Researcher: How does a binder cover a surface where hydrophobic side chains lie among acidic and basic ones? That is the problem at this largely helical site on 3'(2'),5-bisphosphonucleoside 3'(2')-phosphohydrolase from Myxococcota.

The target sequence is: MAAGDGGAVAGRRRPGRPRGQLLPAERRDGEVQRRAGGRGGRAGAAVGAQRGDGRRDPAAALAARGQQLSLDRELACAIELARLAGAEAARMQRAELGVEMKPGDEPVTVADRRASELIVAGLAESFPGDPVISEELPPAPGALGAPRVWLVDPIDGTKDFIRGEDGYSVMIGLACDGVPTLGVVYQPAIDRLFWGTPAGSVVVHEGQTRRLAVSEVAAAADVRLVASKSHRARELDHVKRELGIDNELNIGSVGVKLCVIAAGLRDLYVNPAAKTKVWDTCAPEAILAPAGGRLSDLFGNPIDYTRELAHRRGLVASNGRVHDEVIAKLAPLFAHMVR

The starting 94-residue minibinder is: GEKLAKALEKLYKKYPKFSNKESVEILARELKSGDALEEVEKILKIRIKFLEKSPEKDDPEVKKAIKHLKKLKKAVKKYRKGEFKDSDLDDVLD

Predicted complex (target, then binder):
């Protein structure tokens, strides 16, 4: 599928023109439910919670905890909440309601707080034993250490939201034993819905459902880079020179950047000066990984969802195929961060 | 139940502003198999609360949607408790 590089459609106001086929969800429906106990099977469980490429196996983590392997209830709830919060955010964006500035010129909107309230209350209703960490609310001590934790960014890409642009998203992720296991990323402005579970990753857009798969780009020199719009790091120019690349697309939402990689529309995201938090990456990692992609820090290590909220060693997301080469080329440039 | 799943699908088609095809497909499957009935109840409760707090809550179509969703939620609860009768859905399926 090569039509994604046909001009201005990749990851901006025009990402709504994917040519992907509607992939029926029925191929994985009732069978997965009836075989929930089989997902922690010998192959996945035998390698434990981590694979040789540094990526954790979400199915093994669920099986090791004796939890329900079907995530249908969690997914239905997360999709419902993402769409409700997204509808509210889009309504408020059109009405130009409420922008407030925090100290340090960080914008916050009434929409951020309203979306957070709606999502947090809904998760508490459906899963009262699960902690919920939202960008708009500080977490209770120890929440990251819980066996199941919901990580919410009610509006990712707030500057796009304020500008009336379409590059923001609602993000709801579930981490199980520190492994991103379920994720929903919803772009209300264009009604594009991504989700992922261990059974696979999907996009719904313009009435069509398509299974996600990363691109087949195999060399770092051939990647199509996606990068931050408003917080683009100067170090990114060094990255592009080291990789020998020039093709760059800028998108506001971290979730959308990773999801366009999951969709095969882009191949690499690098943010060497990331100031993001675990709630910015949980949902899209849970979407990217089943699509064949990979997220790590600049040194190839998995993101730690158990101890700290902040990302301290940068972010690299890719189609998986280029990941080790990219890390090998970039890690020496940033060796000073490893302390 | 099959009848509960049909009622859920009918309500989301009838009120497309509140349609969520992906959640409906998951929930309808759960209603047919009888699995996760309590979660279906909770999701219906979430949708009802959202509509009741909406700026459009006094719109006649929103009021009808709330009424029908409440009836379906009550029917799901009865089904979960073994008290369900087909007549519990008469107004919803009409």
């Amino acid at each position: 599928m090569a039509a994604g590089d046909g001009g201005a459609v990749a990851g901006r106001r025009r990402p709504g023109r994917p040519r992907g086929q509607l992939l029926p969800a029925e191929r994985r429906d009732g069978e997965v439910q009836r075989r929930a106990g089989g997902r922690g099977g010998r192959a996945g469980a035998a390698v434990g919670a981590q694979r040789g490429d540094g990526r954790r196996d979400p199915a093994a983590a669920l099986a090791a905890r004796g939890q329900q392997l079907s995530l249908d209830r969690e997914l239905a709830c997360a999709i419902e909440l993402a769409r409700l919060a997204g509808a509210e955010a889009a309504r408020m964006q059109r009405a130009e309601l409420g922008v407030e500035m925090k100290p340090g010129d960080e914008p916050v909107t009434v929409a951020d707080r309203r979306a957070s309230e709606l999502i947090v209350a809904g998760l508490a209703e459906s899963f009262p034993g699960d902690p919920v960490i939202s960008e708009e609310l500080p977490p209770a001590p120890g929440a990251l250490g819980a066996p199941r934790v919901w990580l919410v960014d009610p509006i990712d890409g707030t500057k796009d939201f304020i500008r009336g642009e379409d590059g923001y998203s609602v993000m709801i992720g579930l981490a199980c034993d520190g492994v991103p296991t379920l994720g929903v990323v919803y772009q209300p402005a264009i009604d594009r819905l991504f989700w992922g579970t261990p059974a696979g990753s999907v996009v719904v857009h313009e009435g069509q459902t398509r299974r996600l798969a990363v691109s087949e780009v195999a060399a770092a020199a051939d990647v199509r880079l996606v990068a931050s719009k408003s917080h683009r790091a100067r170090e990114l120019d060094h990255v592009k020179r080291e990789l020998g690349i020039d093709n760059e697309l800028n998108i506001g939402s971290v979730g959308v950047k990773l999801c366009v990689i999951a969709a095969g529309l882009r191949d690499l995201y690098v943010n060497p000066a990331a100031k993001t938090k675990v709630w910015d990456t949980c949902a899209p990692e849970a979407i990217l990984a089943p699509a064949g992609g990979r997220l790590s820090d600049l040194f190839g290590n998995p993101i730690d969802y158990t101890r700290e909220l902040a990302h301290r060693r940068g972010l690299v997301a890719s189609n998986g195929r280029v990941h080790d080469e990219v890390i090998a080329k970039l890690a020496p440039l940033f060796a000073h961060m490893v302390r | 139940g099959e009848k509960l799943a049909k009622a859920l699908e009918k309500l989301y088609k009838k009120y497309p502003k509140f349609s969520n095809k992906e959640s409906v497909e998951i929930l309808a499957r759960e209603l047919k198999s009888g699995d996760a009935l309590e979660e279906v109840e909770k999701i219906l409760k979430i949708r009802i609360k959202f509509l009741e707090k909406s700026p459009e809550k006094d719109d006649p179509e929103v009021k009808k949607a709330i009424k029908h969703l409440k009836k379906l939620k009550k029917a799901v609860k009865k089904y979960r408790k073994g008290e369900f009768k087909d007549s519990d859905l008469d107004d919803v399926l009409d």

Modeller: All structures and binding effects here are computed, not measured. Each step mutates the binder and is compared with the baseline, the best design so far.

Researcher: Take Glu39Ile + Arg47Tyr + Phe50His + Lys53Asn, all in helix 3. Glu39 touches target Arg73 and hydrogen-bonds to Ser126. Arg47 pairs with target Glu80 and touches Leu84, Phe50 rests on target Leu84 and Leu118, and Lys53 has no steady partner. Should I expect binding to change?

Modeller: Yes, for the worse, by prediction, so the baseline stays. Ile39 touches target Arg73 and Ser126 without the hydrogen bond, while the other new residues make no lasting contact. The binder shifts, and its Glu22 loses a salt bridge to target Arg83. Lost packing along helix 3 may contribute.

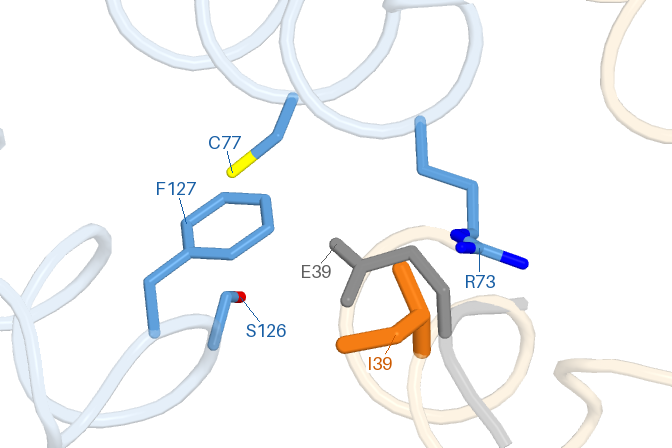
Glu39Ile is shown with the old side chain gray, the new one orange, and target Arg73, Cys77, Ser126 and Phe127 blue. Here and below, any dashes link polar atoms that lie close in one sampled model; the discussion ignores those that don't recur across predictions.

Researcher: Phe18Tyr + Glu39Gln changes a loop residue with no steady contact, and the glutamate beside target Arg73 and Ser126. Is binding preserved, improved or reduced?

Modeller: Greatly improved in the prediction, and both mutations enter the baseline. Gln39 keeps the same contacts without the charge, and Tyr18 gains none, so the contacts do not explain the gain.

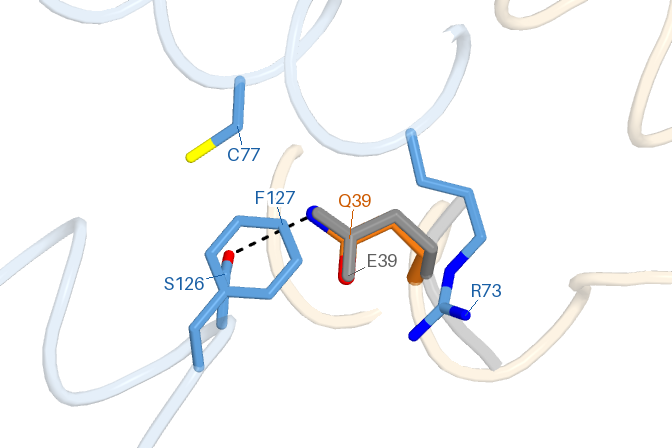
Glu39Gln is shown beside target Arg73, Cys77 and Ser126.

Researcher: Arg47Tyr + Lys49Arg replaces the arginine on target Glu80 and Leu84, and a helix 3 lysine with no stable partner. How does its affinity compare with the baseline's?

Modeller: Its predicted affinity falls far short, and neither mutation is kept. No reliable bound arrangement emerges, leaving the cause unclear.

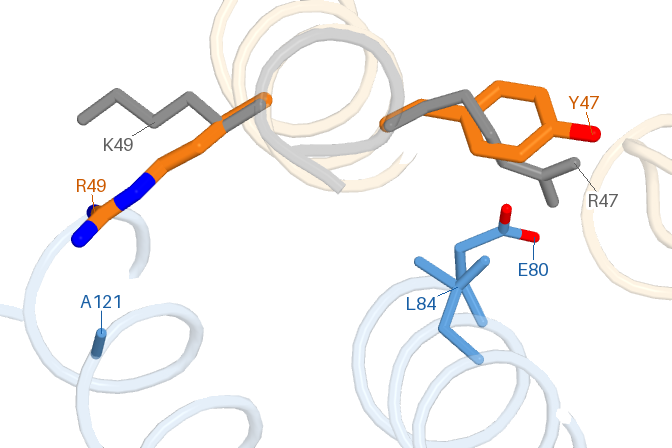
Arg47Tyr + Lys49Arg is shown with target Glu80, Leu84 and Ala121.

Researcher: Consider Glu22Lys + Gln39Ile + Phe50Asn + Pro55Glu. Glu22, in helix 2, pairs with target Arg83 and lies against Ile79, Leu193, Trp195 and Val204. Gln39 meets target Arg73 and Ser126, Phe50 covers the target leucines, and loop residue Pro55 touches target Arg91. What is the impact on binding strength?

Modeller: Computed strength drops sharply, so the baseline stands. The binder cannot be placed with confidence. Putting lysine near target Arg83 and removing the aromatic ring are both plausible costs.

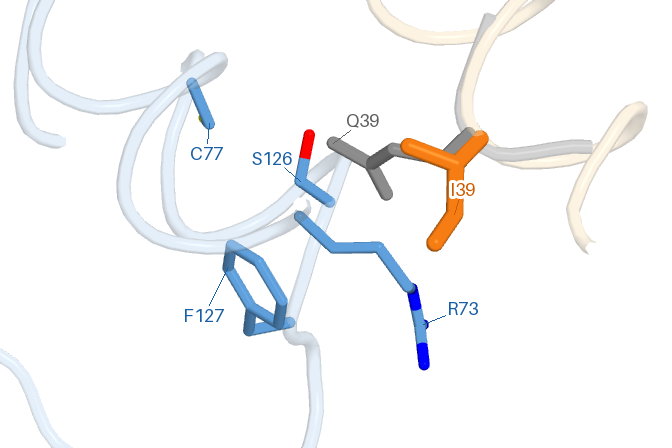
Gln39Ile is overlaid on the earlier pose, near target Arg73 and Ser126.

Researcher: In Glu30Met + Lys45Arg + Lys49Arg, the old Glu30 in helix 2 sits near the like charge of target Asp72. Lys45 pairs with target Glu125, and Lys49 is unengaged. Is binding up, down or flat?

Modeller: Up, as modelled, and all three carry forward. Met30 lies against target Asp72 and Arg73. Both new arginines form salt bridges with target Glu125, which binder Lys42 stops touching. Relieved repulsion and added charge pairing probably help, though their shares cannot be separated.

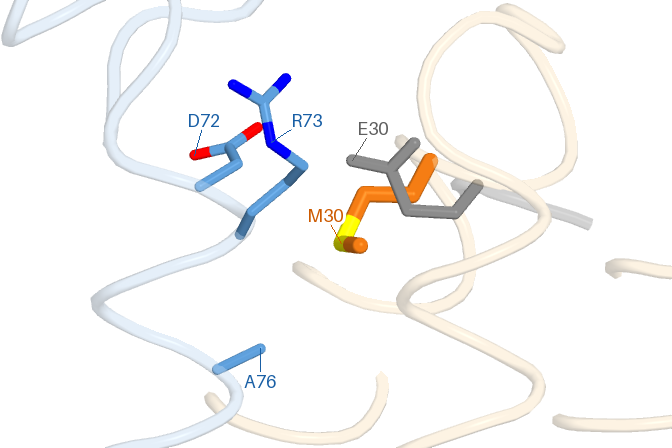
Glu30Met is shown with target Asp72, Arg73 and Ala76.

Researcher: Gln39Ala + Arg47Tyr replaces the hydrogen-bond partner of target Ser126 and the salt-bridge partner of target Glu80. Would this variant be preferred?

Modeller: No, the baseline is predicted to bind better and stays. Ala39 retains only target Arg73, and Tyr47 only target Leu84. Binder Glu22 trades target Thr209 for Arg83 and Leu193, and binder Ser23 gains a hydrogen bond to target Glu80. Those gains apparently do not offset the lost polar contacts.

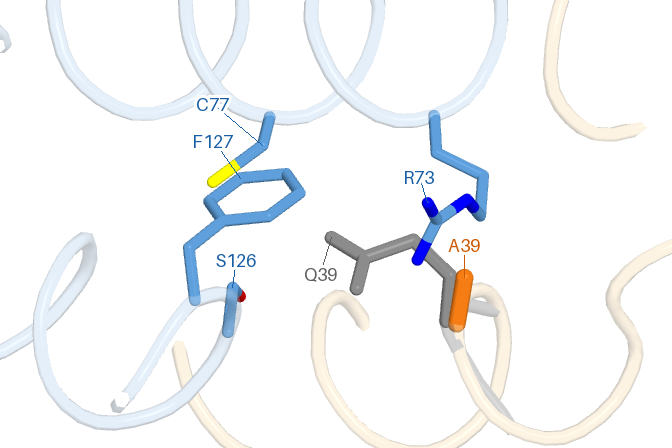
Gln39Ala is shown near target Arg73, Ser126 and Phe127.

Researcher: With Glu22Leu + Gln39Glu + Arg47His, the outgoing Glu22 touches target Val204 and hydrogen-bonds to Thr209. Gln39 meets target Arg73 and Ser126, and Arg47 meets target Glu80 and Leu84. Should I expect binding to stay intact?

Modeller: No, it is expected to become much worse, so none is kept. Leu22 contacts target Ile79, Trp195 and Val204, and Glu39 adds a salt bridge to target Arg73, but His47 only grazes the arginine's partners. Attractive local contacts may not make up for losses elsewhere.

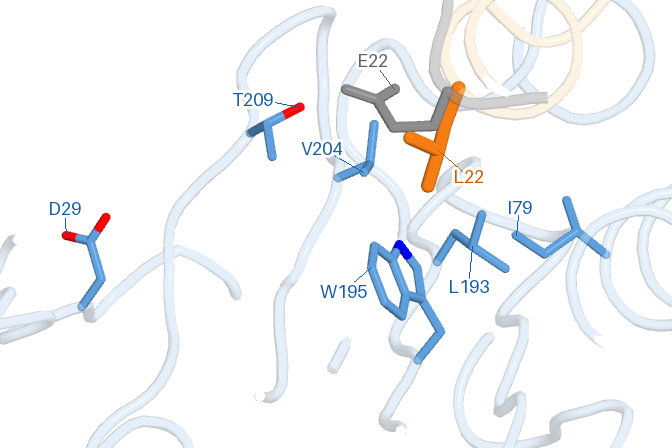
Glu22Leu is shown among target Ile79, Trp195, Val204 and Thr209.

Researcher: Take Ile26Lys + Arg29Asn + Asp35Gln + Ile43Phe. In helix 2, Ile26 rests on target Asp72, Leu75 and Ala76, and Arg29 pairs with that aspartate. Loop residue Asp35 is unengaged, while Ile43 in helix 3 fits against target Ala76, Cys77 and Glu80. Is binding preserved, improved or reduced?

Modeller: Heavily reduced, by prediction, with no dependable complex, and the baseline holds. Likely liabilities include a charge on a hydrophobic patch, a missing salt bridge and crowding near target Ala76.

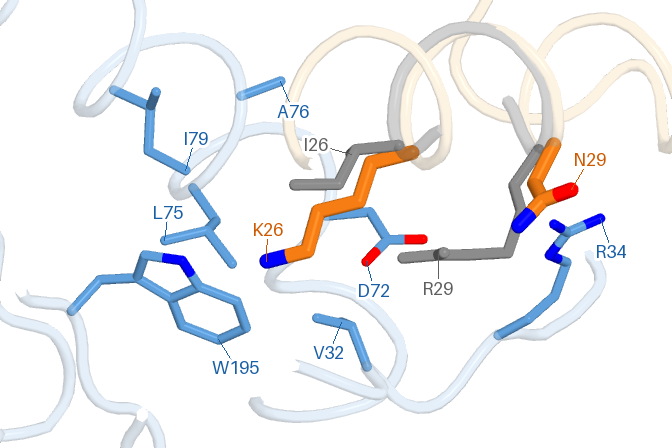
Ile26Lys + Arg29Asn is overlaid on the earlier pose, near target Asp72, Leu75 and Ala76.

Researcher: Glu22Thr + Arg29Glu + Ile43Tyr alters residues contacting target Val204, Asp72 and Ala76, respectively. How does its affinity compare?

Modeller: Its computed affinity is far below the baseline's, so it is dropped. Its placement is uncertain, but Glu29 could repel target Asp72, and tyrosine may be too bulky for the isoleucine's space.

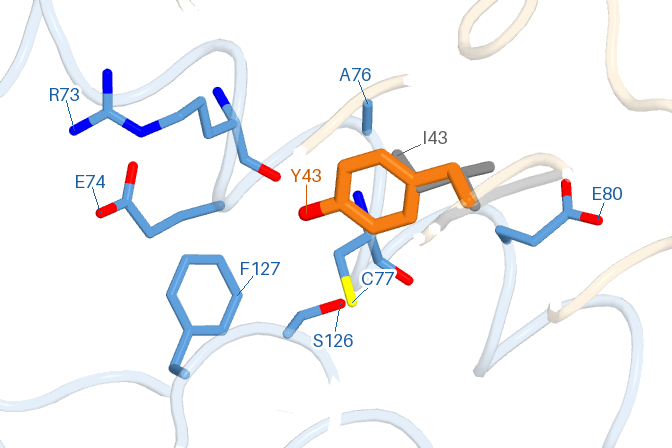
Ile43Tyr is overlaid on the earlier pose, beside target Ala76, Cys77 and Glu80.

Researcher: Glu22Leu + Arg29Trp + Pro55Gln replaces partners of target Thr209, Asp72 and Arg91, respectively. What happens to binding strength?

Modeller: Predicted strength decreases greatly, leaving the baseline in place. Leu22 touches target Ile79 and Trp195, and Gln55 still meets target Arg91. Trp29 hardly reaches target Asp72, and the binder shifts, its Ile26 and Met30 also losing that residue. The arginine's salt bridge may help position helix 2.

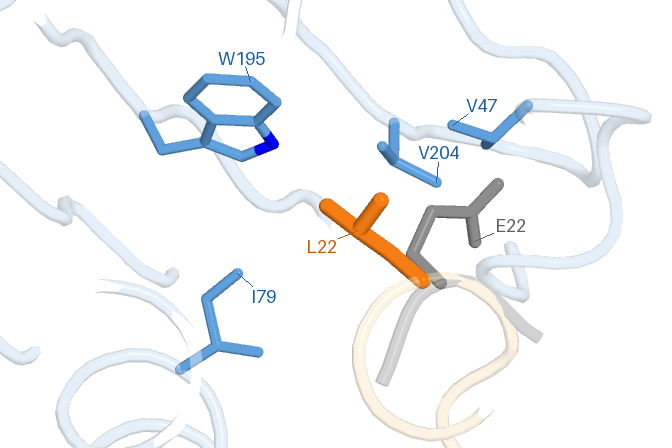
Glu22Leu is shown near target Ile79, Trp195 and Val204, with the old binder overlaid on the new pose.

Researcher: In Lys32Gln + Arg45Asn + Arg47Tyr + Phe50Asn, helix 2's Lys32 has no steady contact. The arginines pair with target Glu125 and Glu80, and Phe50 covers target Leu84 and Leu118. Up, down or flat?

Modeller: Far down in the prediction, and nothing carries forward. No trustworthy binding mode appears, perhaps because helix 3 gives up charge pairing and hydrophobic cover together.

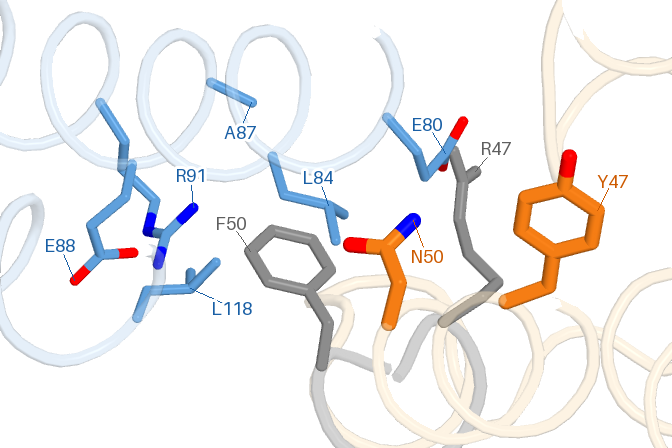
Arg47Tyr + Phe50Asn is shown with target Glu80, Leu84 and Leu118.

Researcher: Glu9Val + Lys32Gln + Arg47Tyr + Phe50Asn changes the same partners of target Glu80 and the leucines, along with Lys32 and helix 1's Glu9, both unengaged. Would it be preferred?

Modeller: No, the baseline is modelled to bind far better and remains. The complex is again uncertain. Keeping binder Arg45 is not enough, which casts suspicion on the shared mutations, plausibly Phe50Asn.

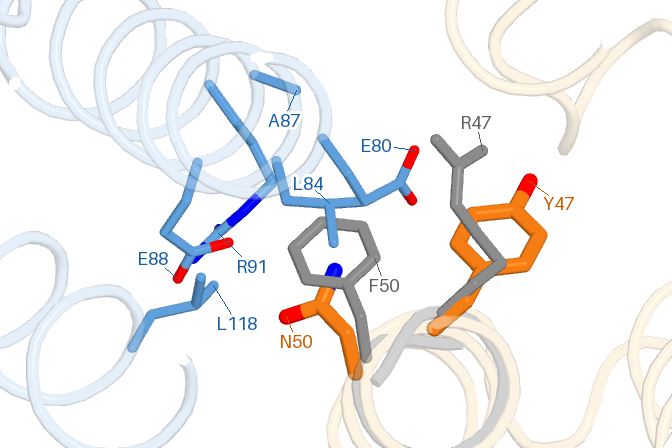
Arg47Tyr + Phe50Asn is shown near target Leu84, Ala87 and Leu118.

Researcher: Consider Tyr12Asp + Leu27Met + Arg47Tyr + Lys57Arg. Tyr12 in helix 1 and Lys57 in a loop lack steady contacts, Leu27 in helix 2 brushes target Ala76, and Arg47 engages target Glu80 and Leu84. Should I expect a change in binding?

Modeller: Yes, a predicted change for the better, and all four join the baseline. Tyr47 keeps only target Leu84, Met27 still just brushes Ala76, and the others remain unengaged. Binder Asn20 gains a hydrogen bond to target Glu80, while binder Glu22 exchanges target Thr209 for Ile79 and a salt bridge with Arg83. These may compensate for the arginine. Since Arg47Tyr also appears in losing variants, the accompanying mutations seem to matter.

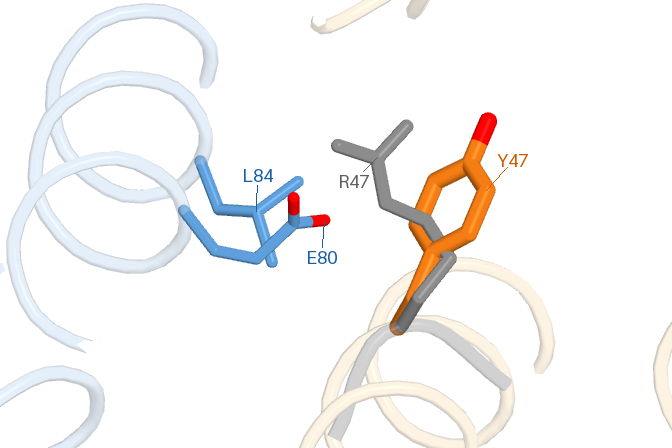
Arg47Tyr is shown beside target Glu80 and Leu84.

Researcher: In Asn20Lys + Arg29Phe + Arg45His, loop residue Asn20 hydrogen-bonds to target Glu80 and the Ile79 backbone, and touches Arg83. Arg29 pairs with target Asp72 near Arg35, and Arg45 with target Glu125. Is binding preserved, improved or reduced?

Modeller: Much reduced, as computed, so the baseline stays. No convincing placement emerges. Losing the salt bridges and bringing lysine near target Arg83 could each hurt.

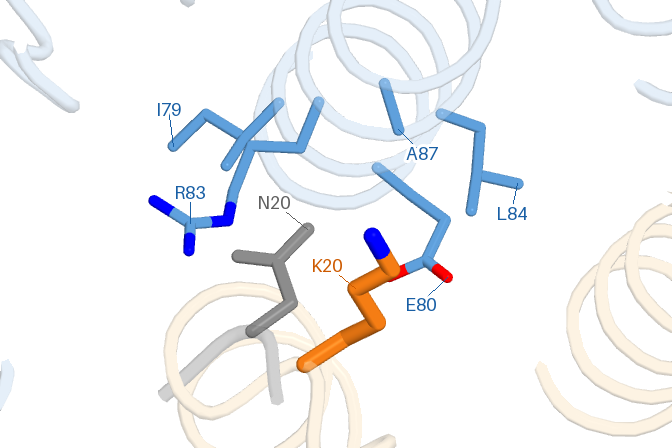
Asn20Lys is overlaid on the earlier pose, near target Ile79, Glu80 and Arg83.

Researcher: Which design is best overall?

Modeller: The one carrying Tyr12Asp + Phe18Tyr + Leu27Met + Glu30Met + Glu39Gln + Lys45Arg + Arg47Tyr + Lys49Arg + Lys57Arg. Its interface is confidently modelled, and its predicted binding is far better than the starting design's.

Its sequence is: GEKLAKALEKLDKKYPKYSNKESVEIMARMLKSGDALEQVEKILRIYIRFLEKSPERDDPEVKKAIKHLKKLKKAVKKYRKGEFKDSDLDDVLD

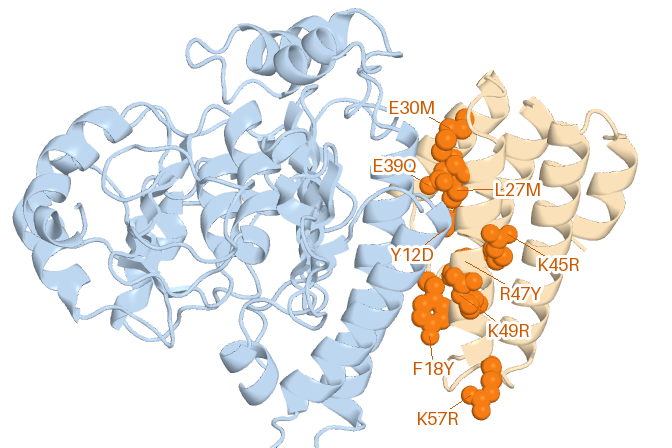
The final complex shows the target in pale blue and the binder in pale orange, with side chains that differ from the start as orange spheres.

Researcher: What does this target want from a binder?

Modeller: The predictions favor hydrophobic packing bordered by matched polar groups. Binder Ile26 and Ile43 fit around target Ala76, and aromatic Phe50 covers target Leu84 and Leu118. Target Asp72 suits arginine at binder position 29 and uncharged methionine at 30, while target Glu125 suits arginines at 45 and 49. Binder Asn20 and Ser23 hydrogen-bond to target Glu80, Glu22 pairs with target Arg83, and Gln39 hydrogen-bonds to target Ser126. Position 47 accepts arginine or, in some combinations, tyrosine.

They disfavor variants that remove Arg29 or Glu22, put an aromatic ring at 43, make 39 nonpolar or make 50 polar. These mutations always come with others, so each preference remains an inference.